# Editing a nanobody against a Bacillus cereus group phage protein

The target is a phage protein from the Bacillus cereus group.

Target sequence: MERQMDLREVKKKINESRVSKLQVELFNWNGDEDESGFDLMVNLLDSDGDLIKDMVVIEYKQEEEKQAQAEAKKIHKKLSEHYTWMEVKYTETHE

Starting nanobody, numbered sequentially along the chain: EVQLVESGGGLVQAGGSLRLSCVASGITISDYLMAWYRQPPGNERDWVATIFDENTYYADSVKGRFTVSRDNAKNTLYLQMNSLEPEDTATYYCWDLDDGIWGQGTLVTVSS

In silico complex, binder last:
């Protein structure tokens, strides 16, 4: 079944899930035995800024920090341009 | 009702191939960000692949073997899985950012 979806339908579904803001987060994590890396995440937030759901959408190795930062900023910019009715935040977090 | 439905899983020998499909109903799939995840038996859900705009991204464990793609005319996201290994055994899920929802999953079992 194919149905053309417009912007109002997208806004309605997001609001029904209480999602009010998005956040692109580059999370630097540390594991055991010298494992470390970055998770590029897209977080769904409510109107108070509390986390509804976090989603890892790309993983990077520790040595890929510059590539990860560049891609996170590109994704943040593109999501901000796409979701013009919501705040799309950016943060980098260290564990 | 908005749903994502995964299919194409099954039992396959190591070295084999499968193509998974994720069909959206009740909505048009995102042409922006969609992703595949997998949950191996007894383990947490792991990221597999992302398609974002014109770009694709893969976990190291599947790079060169798996290909994510989408066909907006068929409202379908695909995961082509080649050179399958026993470690690829998992339930595979698709996810769509616009709707913030998961599919129900499709089981892939790779025998040695």
């Amino acid at each position: 079944m194919e149905r053309q979806m417009d912007l109002r339908e997208v806004k309605k579904k997001i609001n029904e899930s209480r999602v009010s803001k998005l956040q692109v987060e580059l999370f630097n994590w540390n594991g055991d035995e010298d494992e470390s890396g970055f998770d590029l995440m897209v977080n769904l937030l409510d109107s108070d800024g509390d986390l509804i759901k976090d989603m890892v959408v790309i993983e990077y190795k520790q040595e890929e920090e510059k590539q990860a930062q560049a891609e996170a900023k590109k994704i943040h910019k593109k999501l901000s341009e796409h979701y013009t009715w919501m705040e799309v935040k950016y943060t980098e977090t260290h564990e | 009702e908005v749903q994502l439905v995964e299919s194409g899983g099954g039992l396959v020998q190591a070295g084999g191939s499968l193509r998974l499909s994720c069909v959206a109903s009740g909505i048009t799939i995102s042409d922006y960000l969609m992703a595949w995840y997998r949950q191996p038996p007894g383990n947490e859900r792991d990221w597999v692949a992302t398609i974002f705009d014109e770009n694709t991204y893969y976990a190291d464990s599947v790079k060169g073997r798996f290909t994510v793609s989408r066909d907006n005319a068929k409202n379908t996201l695909y995961l082509q899985m080649n050179s399958l290994e026993p470690e690829d055994t998992a339930t595979y899920y698709c996810w769509d950012l616009d709707d913030g929802i998961w599919g129900q999953g499709t089981l892939v079992t790779v025998s040695s």

Binding has not been measured, and every structure and outcome described here is a computational prediction.

## D53L and L97A

The first mutant edits two binder loops. Asp53 in CDR2, which forms a salt bridge with target Lys78, becomes leucine. Leu97 in CDR3, which rests against target Val42 and Tyr83, becomes alanine.

It scores far below the starting design, which remains the template for further edits. The prediction cannot place the mutant reliably on the target. Losing the charge pair, the hydrophobic bulk or both could be responsible.

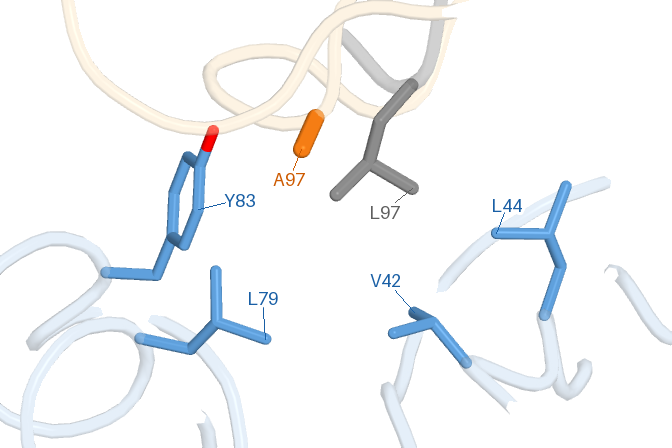
L97A, with the old side chain in gray, the new one in orange, and target Val42, Leu44, Leu79 and Tyr83 in blue. Throughout, dashed lines are the polar contacts of just the one model drawn; the text goes by what most predictions agree on, which may be fewer bonds.

## L33V

Leu33 in CDR1 only grazes target Val42 and Val57. With valine in its place, the mutant ranks far lower than the template and has no dependable binding arrangement. Such light contacts do not explain so large a drop. Valine is shorter and branches nearer the backbone, so it may support the loop differently.

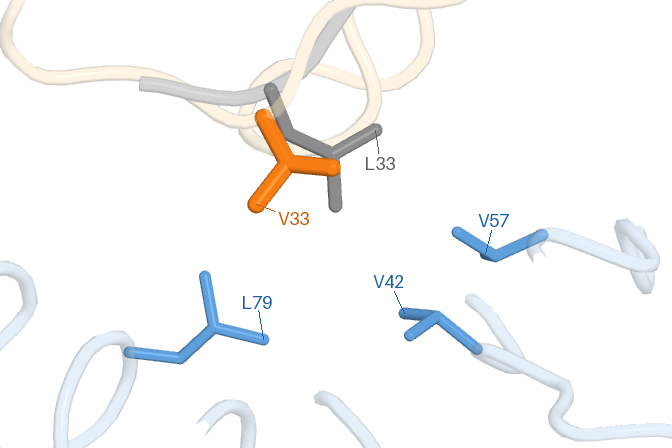
L33V beside target Val42, Val57 and Leu79.

## Y57F

The binder's Tyr57, in CDR2, lies against target Ile58 and hydrogen-bonds to Glu71. Phenylalanine keeps the ring and removes the hydroxyl.

The mutant scores far below the template, and its placement becomes uncertain. Since only the hydroxyl differs, the bond to Glu71 probably helps to anchor this loop.

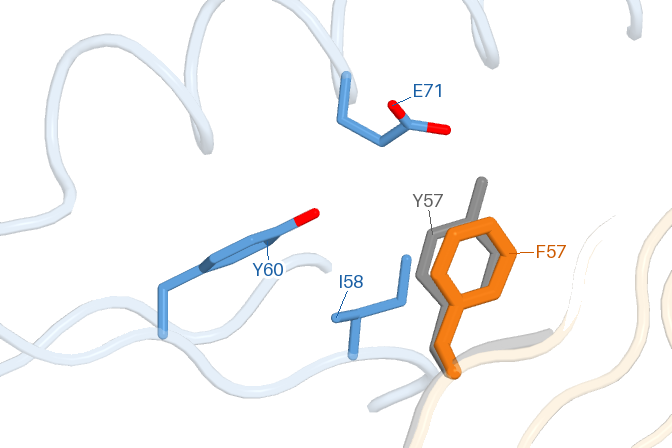
Y57F laid onto the earlier design's pose, with target Ile58, Tyr60 and Glu71.

## I27Y and D99Y

Tyrosine replaces both Ile27 in CDR1, which contacts target Met5, and Asp99 in CDR3, which just brushes target Lys13.

This mutant ranks higher and becomes the template, carrying both edits forward. Tyr27 makes no consistent contact, while Tyr99 lies against Lys13, and the binder's Leu33 settles onto target Val57. An aromatic ring can cover the hydrocarbon stem of a lysine, which may help here, but neither edit can be credited alone.

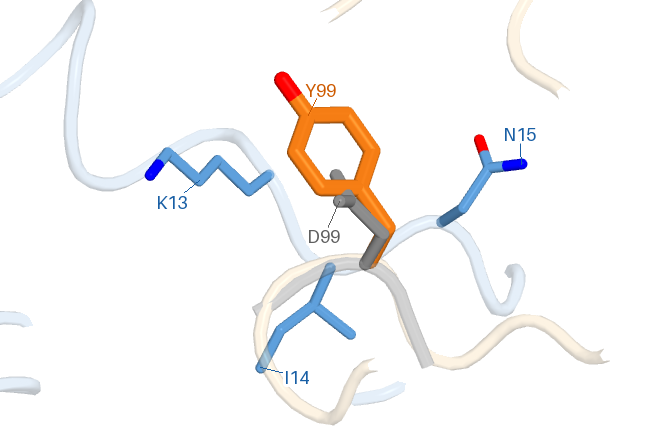
D99Y near target Lys13, Ile14 and Asn15.

## Y57R and Y99W

Binder Tyr57, the partner of target Ile58 and Glu71, becomes arginine, and Tyr99, resting on target Lys13, becomes tryptophan. Together they rank far lower than the template.

Arg57 still touches Ile58 and forms a salt bridge with Glu71, while Trp99 reaches target Met5, Val10 and Lys13. However, the nanobody shifts, bringing its Arg45 near the similarly charged target Lys53 and separating its Phe52 from target Lys78. The rearrangement may cost more than the attractive local contacts return.

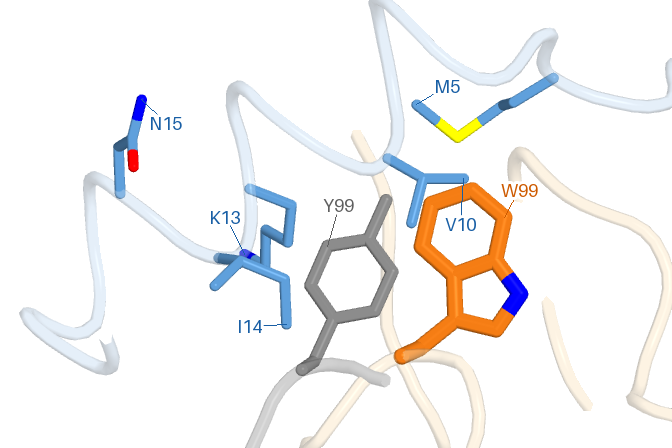
Y99W among target Met5, Val10, Lys13, Ile14 and Asn15.

## L33P

Proline replaces binder Leu33, which in this template sits against target Val57. The result scores far below the template, with no reliable docking position. Proline restricts the backbone and lacks an amide hydrogen, so it may distort the end of CDR1 as well as removing leucine's reach.

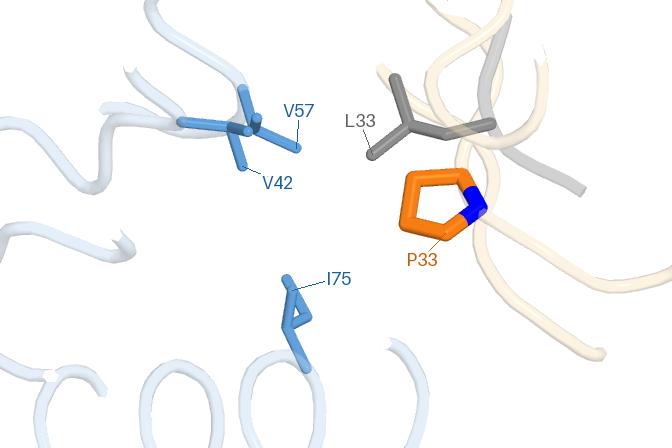
L33P with target Val42, Val57 and Ile75.

## Y32N

Tyr32 in CDR1 lies along a target helix, touching Lys78, Leu79 and His82 and hydrogen-bonding to the Lys78 backbone. Changing it to asparagine gives a mutant that ranks far lower.

Asn32 finds no lasting partner. The nanobody moves, its Thr50 loses its packing against target Val57, and its Leu97 leaves target Tyr83. A small polar side chain probably cannot cover the nonpolar surface around Leu79.

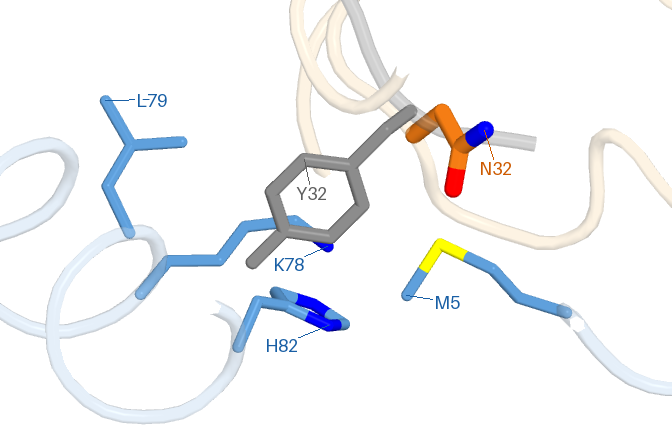
Y32N with target Met5, Lys78, Leu79 and His82.

## D98S and I101L

Both edits fall in CDR3. In the template, Asp98 lies against target Lys13 and forms a salt bridge with it. It also hydrogen-bonds to target His82 and Tyr83 and, backbone to backbone, to Ile14. Binder Ile101 has no regular contact with the target.

The mutant scores below the template. Ser98 only skims target Met5, Val10 and Tyr83, Leu101 remains unengaged, and binder Tyr57 loses its bond to target Glu71. Loss of the aspartate's polar network is the likelier cause, although the edits are not separated.

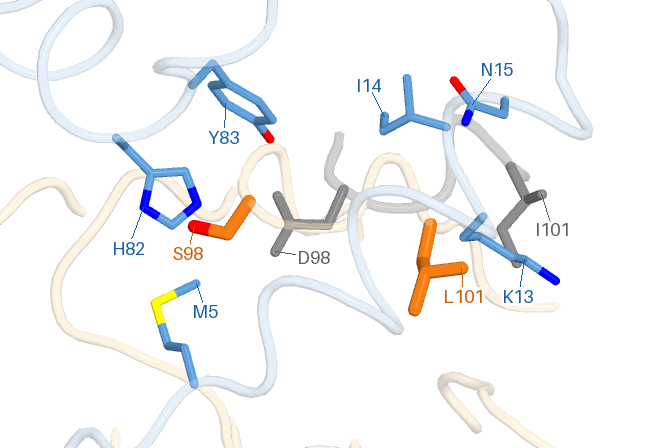
D98S and I101L with target Met5, Lys13, Ile14, Asn15, His82 and Tyr83.

## F52D and D53Y

In CDR2, Phe52 covers target Ile75, Lys78 and Leu79, while Asp53 pairs with the charge of Lys78. These edits reverse the order of aromatic and acidic side chains.

The mutant ranks far lower than the template, and no trustworthy complex emerges. A plausible reading is that position matters: the swap points a carboxylate at a greasy patch and puts a neutral ring where the salt bridge was.

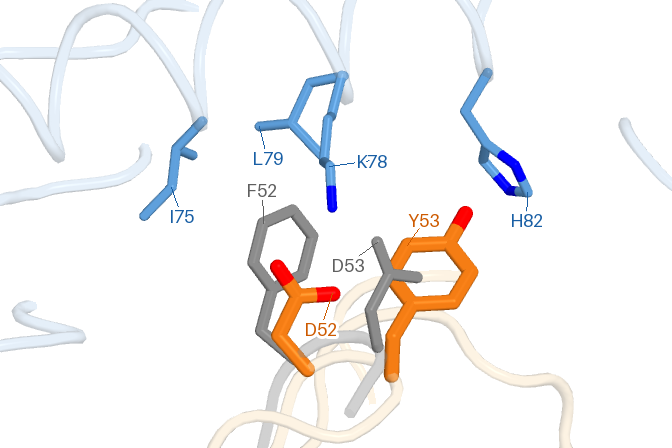
F52D and D53Y laid onto the earlier design's pose, with target Ile75, Lys78, Leu79 and His82.

## F52W and D53P

Here binder Phe52, on the same helical patch, grows to tryptophan, and Asp53, paired with target Lys78, becomes proline. The combination scores far below the template.

The nanobody changes position. Trp52 touches target Ile75 and Lys78 but not Leu79, and Pro53 makes no stable contact. The missing salt bridge, a stiffened loop and the larger ring could each contribute.

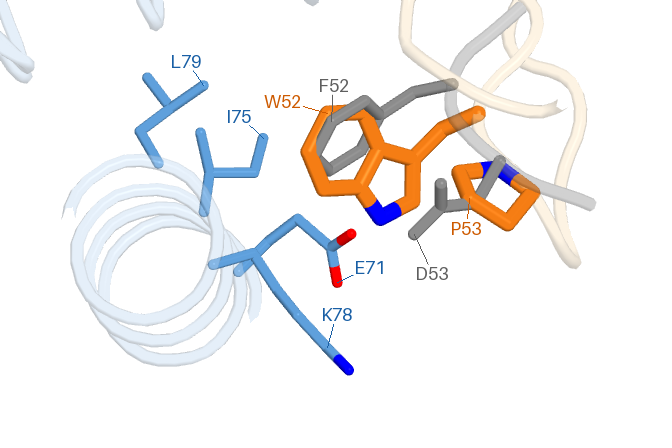
F52W and D53P near target Glu71, Ile75, Lys78 and Leu79.

## D98Y

Tyrosine replaces binder Asp98, the link to target Lys13, Ile14, His82 and Tyr83. This single edit leaves the mutant ranking far lower.

In a shifted complex, Tyr98 leans on target Tyr83 and Trp85. Binder Tyr99 comes away from Lys13, and binder Tyr57 loses its hydrogen bond to target Glu71. Aromatic packing appears to be a poor substitute for the charge and hydrogen bonds of a compact aspartate.

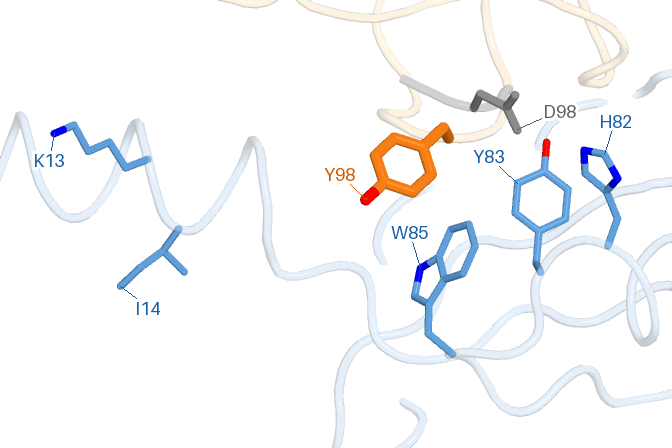
D98Y with target Lys13, Ile14, His82, Tyr83 and Trp85.

## L33F and D98N

Binder Leu33, against target Val57, becomes phenylalanine. Binder Asp98, with its hydrogen bonds and salt bridge to target Lys13, becomes asparagine.

The pair scores far below the template and cannot be positioned with confidence. Asparagine has roughly aspartate's shape but no charge to offer Lys13, while phenylalanine needs more room than leucine. Either could account for the drop.

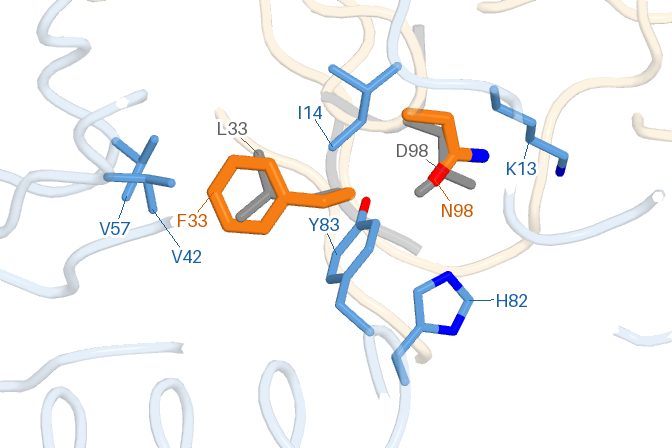
D98N and L33F laid onto the earlier design's pose, with target Lys13, Ile14, Val42, Val57, His82 and Tyr83.

## Y57N

Binder Tyr57, which spans target Ile58 on a strand and Glu71 on a helix, is shortened to asparagine. The mutant ranks far lower than the template.

Asn57 contacts target Val57 instead, and the nanobody is displaced. Its Trp47 loses both the hydrogen bond to the Val57 backbone and its contact with Ile58, and its Asp60 parts from target Lys61. Taken with the phenylalanine and arginine mutants, this suggests that the site suits a rigid ring carrying a hydrogen-bond donor at its tip.

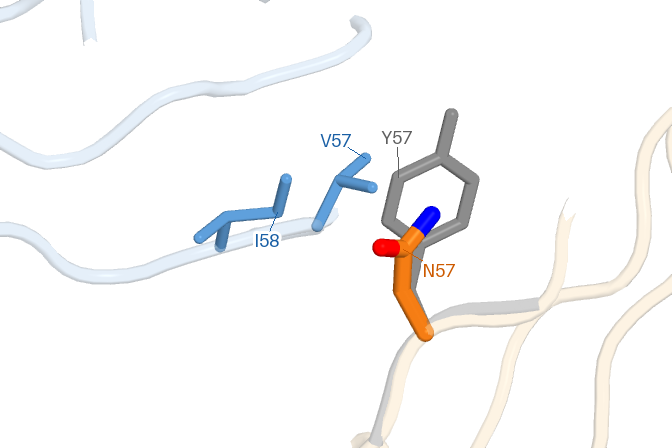
Y57N, with the old binder laid onto the new pose, beside target Val57 and Ile58.

## Y32I

Isoleucine replaces binder Tyr32, which contacts target Lys78, Leu79 and His82 and hydrogen-bonds to the Lys78 backbone.

The mutant scores above the template and takes its place, so Y32I joins I27Y and D99Y. Ile32 keeps the contacts with Leu79 and His82 and gives up those with Lys78. Set beside Y32N, this suggests that hydrophobic coverage matters more here than the hydrogen bond, and that a compact side chain may supply it more comfortably.

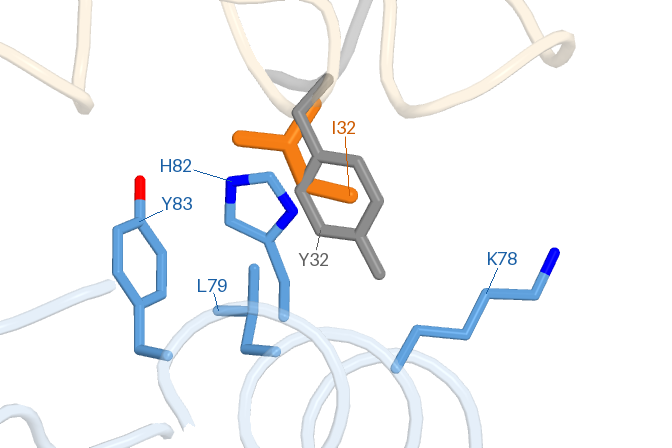
Y32I with target Lys78, Leu79, His82 and Tyr83.

## Y99N

Tyr99 in CDR3, lying against target Lys13, becomes asparagine. The mutant ranks about level with the template, which is kept.

Asn99 makes only glancing contact with target Asn15 and Glu16. The ring on Lys13 therefore seems dispensable in this template, a reason for caution in attributing the earlier joint gain of I27Y and D99Y to that contact.

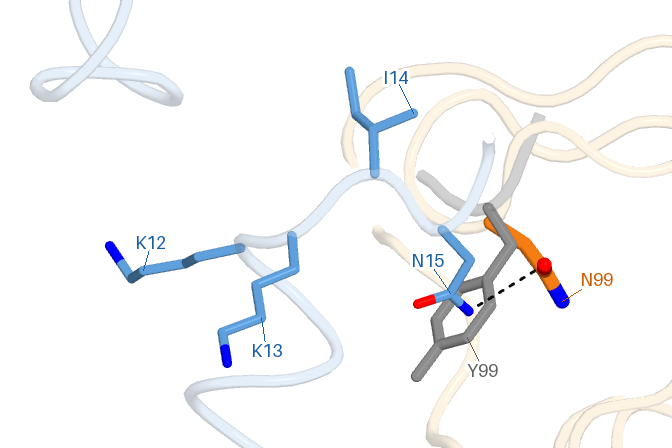
Y99N near target Lys12, Lys13, Ile14 and Asn15.

## L97F

Leu97 in CDR3 nestles among target Val42, Leu79 and Tyr83. Enlarging it to phenylalanine produces a mutant that scores below the template.

Phe97 keeps Val42 but trades the other partners for target Met55 and Val57. Binder Trp47 and Trp95 pick up target Val56 and Lys53 respectively, while binder Leu33 loses Val57. The ring may fit leucine's niche poorly and take over surface that a neighbor already covered.

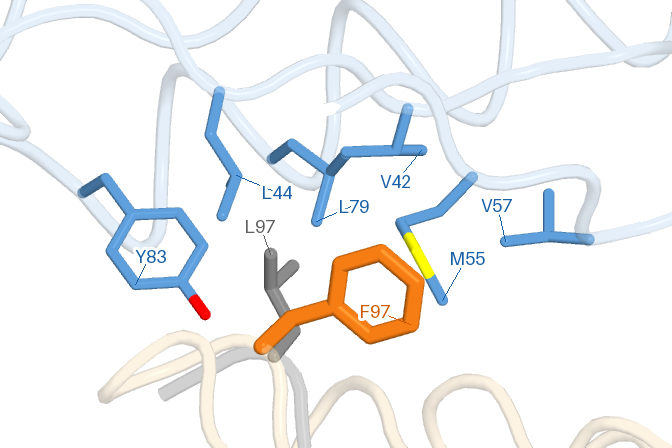
L97F among target Val42, Leu44, Met55, Val57, Leu79 and Tyr83.

## T50I and G100M

Thr50 in CDR2, which touches target Val57 and hydrogen-bonds to its backbone, becomes isoleucine. Gly100 in CDR3, whose backbone bonds to target Lys53, becomes methionine.

This mutant ranks far lower, and the prediction finds no convincing placement. Isoleucine lacks threonine's hydroxyl, and methionine adds bulk where the loop may need glycine's flexibility. Their effects cannot be told apart.

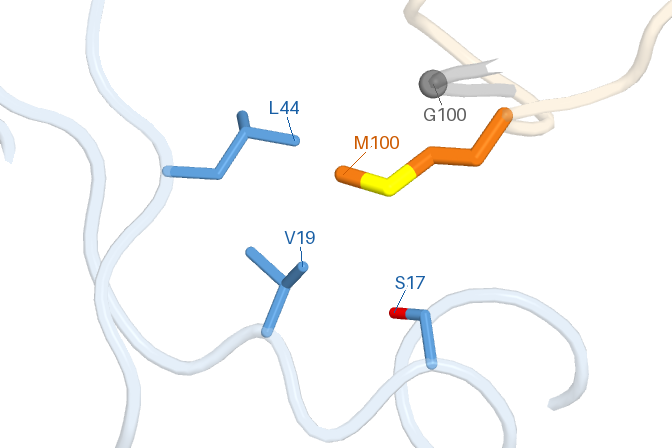
G100M with target Ser17, Val19 and Leu44.

## L33F

Phenylalanine again replaces binder Leu33, the neighbor of target Val57, this time alone. The mutant scores far below the template.

Phe33 reaches both target Val42 and Val57, and binder Asp98 gains contact with target Val10. However, binder Ile32 and Thr50 lose their packing against target Leu79 and Val57 respectively. The ring probably crowds its neighbors. With valine and proline also ranking far lower, position 33 appears to need leucine's particular shape.

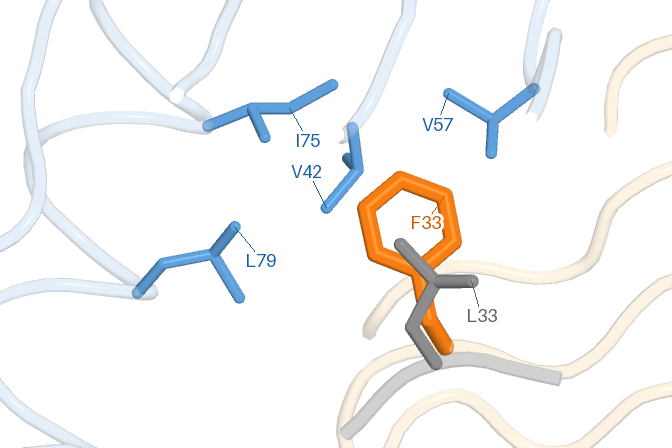
L33F with target Val42, Val57, Ile75 and Leu79.

## The final design and what the target wants

The best design carries I27Y, Y32I and D99Y. It ranks higher than the starting nanobody, and its interface is predicted with confidence.

Final sequence: EVQLVESGGGLVQAGGSLRLSCVASGYTISDILMAWYRQPPGNERDWVATIFDENTYYADSVKGRFTVSRDNAKNTLYLQMNSLEPEDTATYYCWDLDYGIWGQGTLVTVSS

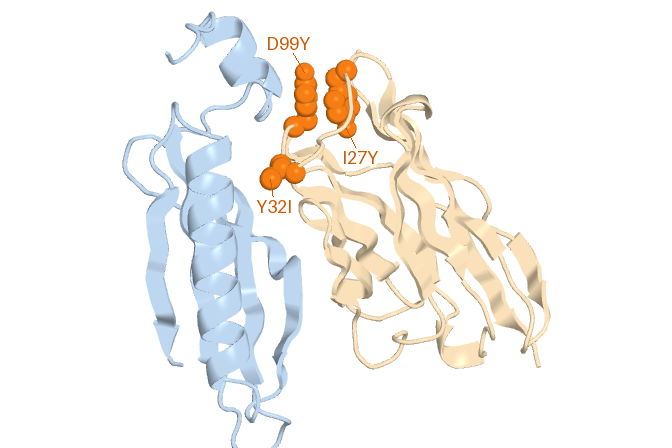
The whole final complex, with the target in pale blue, the binder in pale orange and the side chains that differ from the start as orange spheres.

The predictions favor a binder that covers the target strand from Met55 to Glu59. The binder's Tyr37, Trp47, Trp95 and Trp102 supply aromatic surface there, and its Tyr37, Trp47 and Thr50 hydrogen-bond to the strand's backbone. Those aromatic residues are never edited, so their value is inferred from modelled contacts, as is that of the salt bridge from binder Asp60 to target Lys61.

Between the target's strands and helix, the predictions prefer closely fitted hydrophobic side chains: isoleucine at binder position 32, against target Leu79 and His82, and leucine at 33 and 97. Around them, they favor Tyr57 with its hydroxyl on target Glu71, and Asp98 linking target Lys13 and Tyr83. Binder Phe52 on target Ile75, Asp53 on target Lys78, and Gly100 also look worth keeping, though that evidence comes from paired edits. Position 99 accepts tyrosine or asparagine about equally.

The changes to avoid, on these predictions, are enlarging the fitted leucines, shortening Leu33, making position 32 small and polar, putting proline into the contact loops, and removing the hydroxyl at 57 or the acids at 53 and 98. A larger side chain often gains modelled contacts while disturbing others, so each edit has to be judged across the whole interface.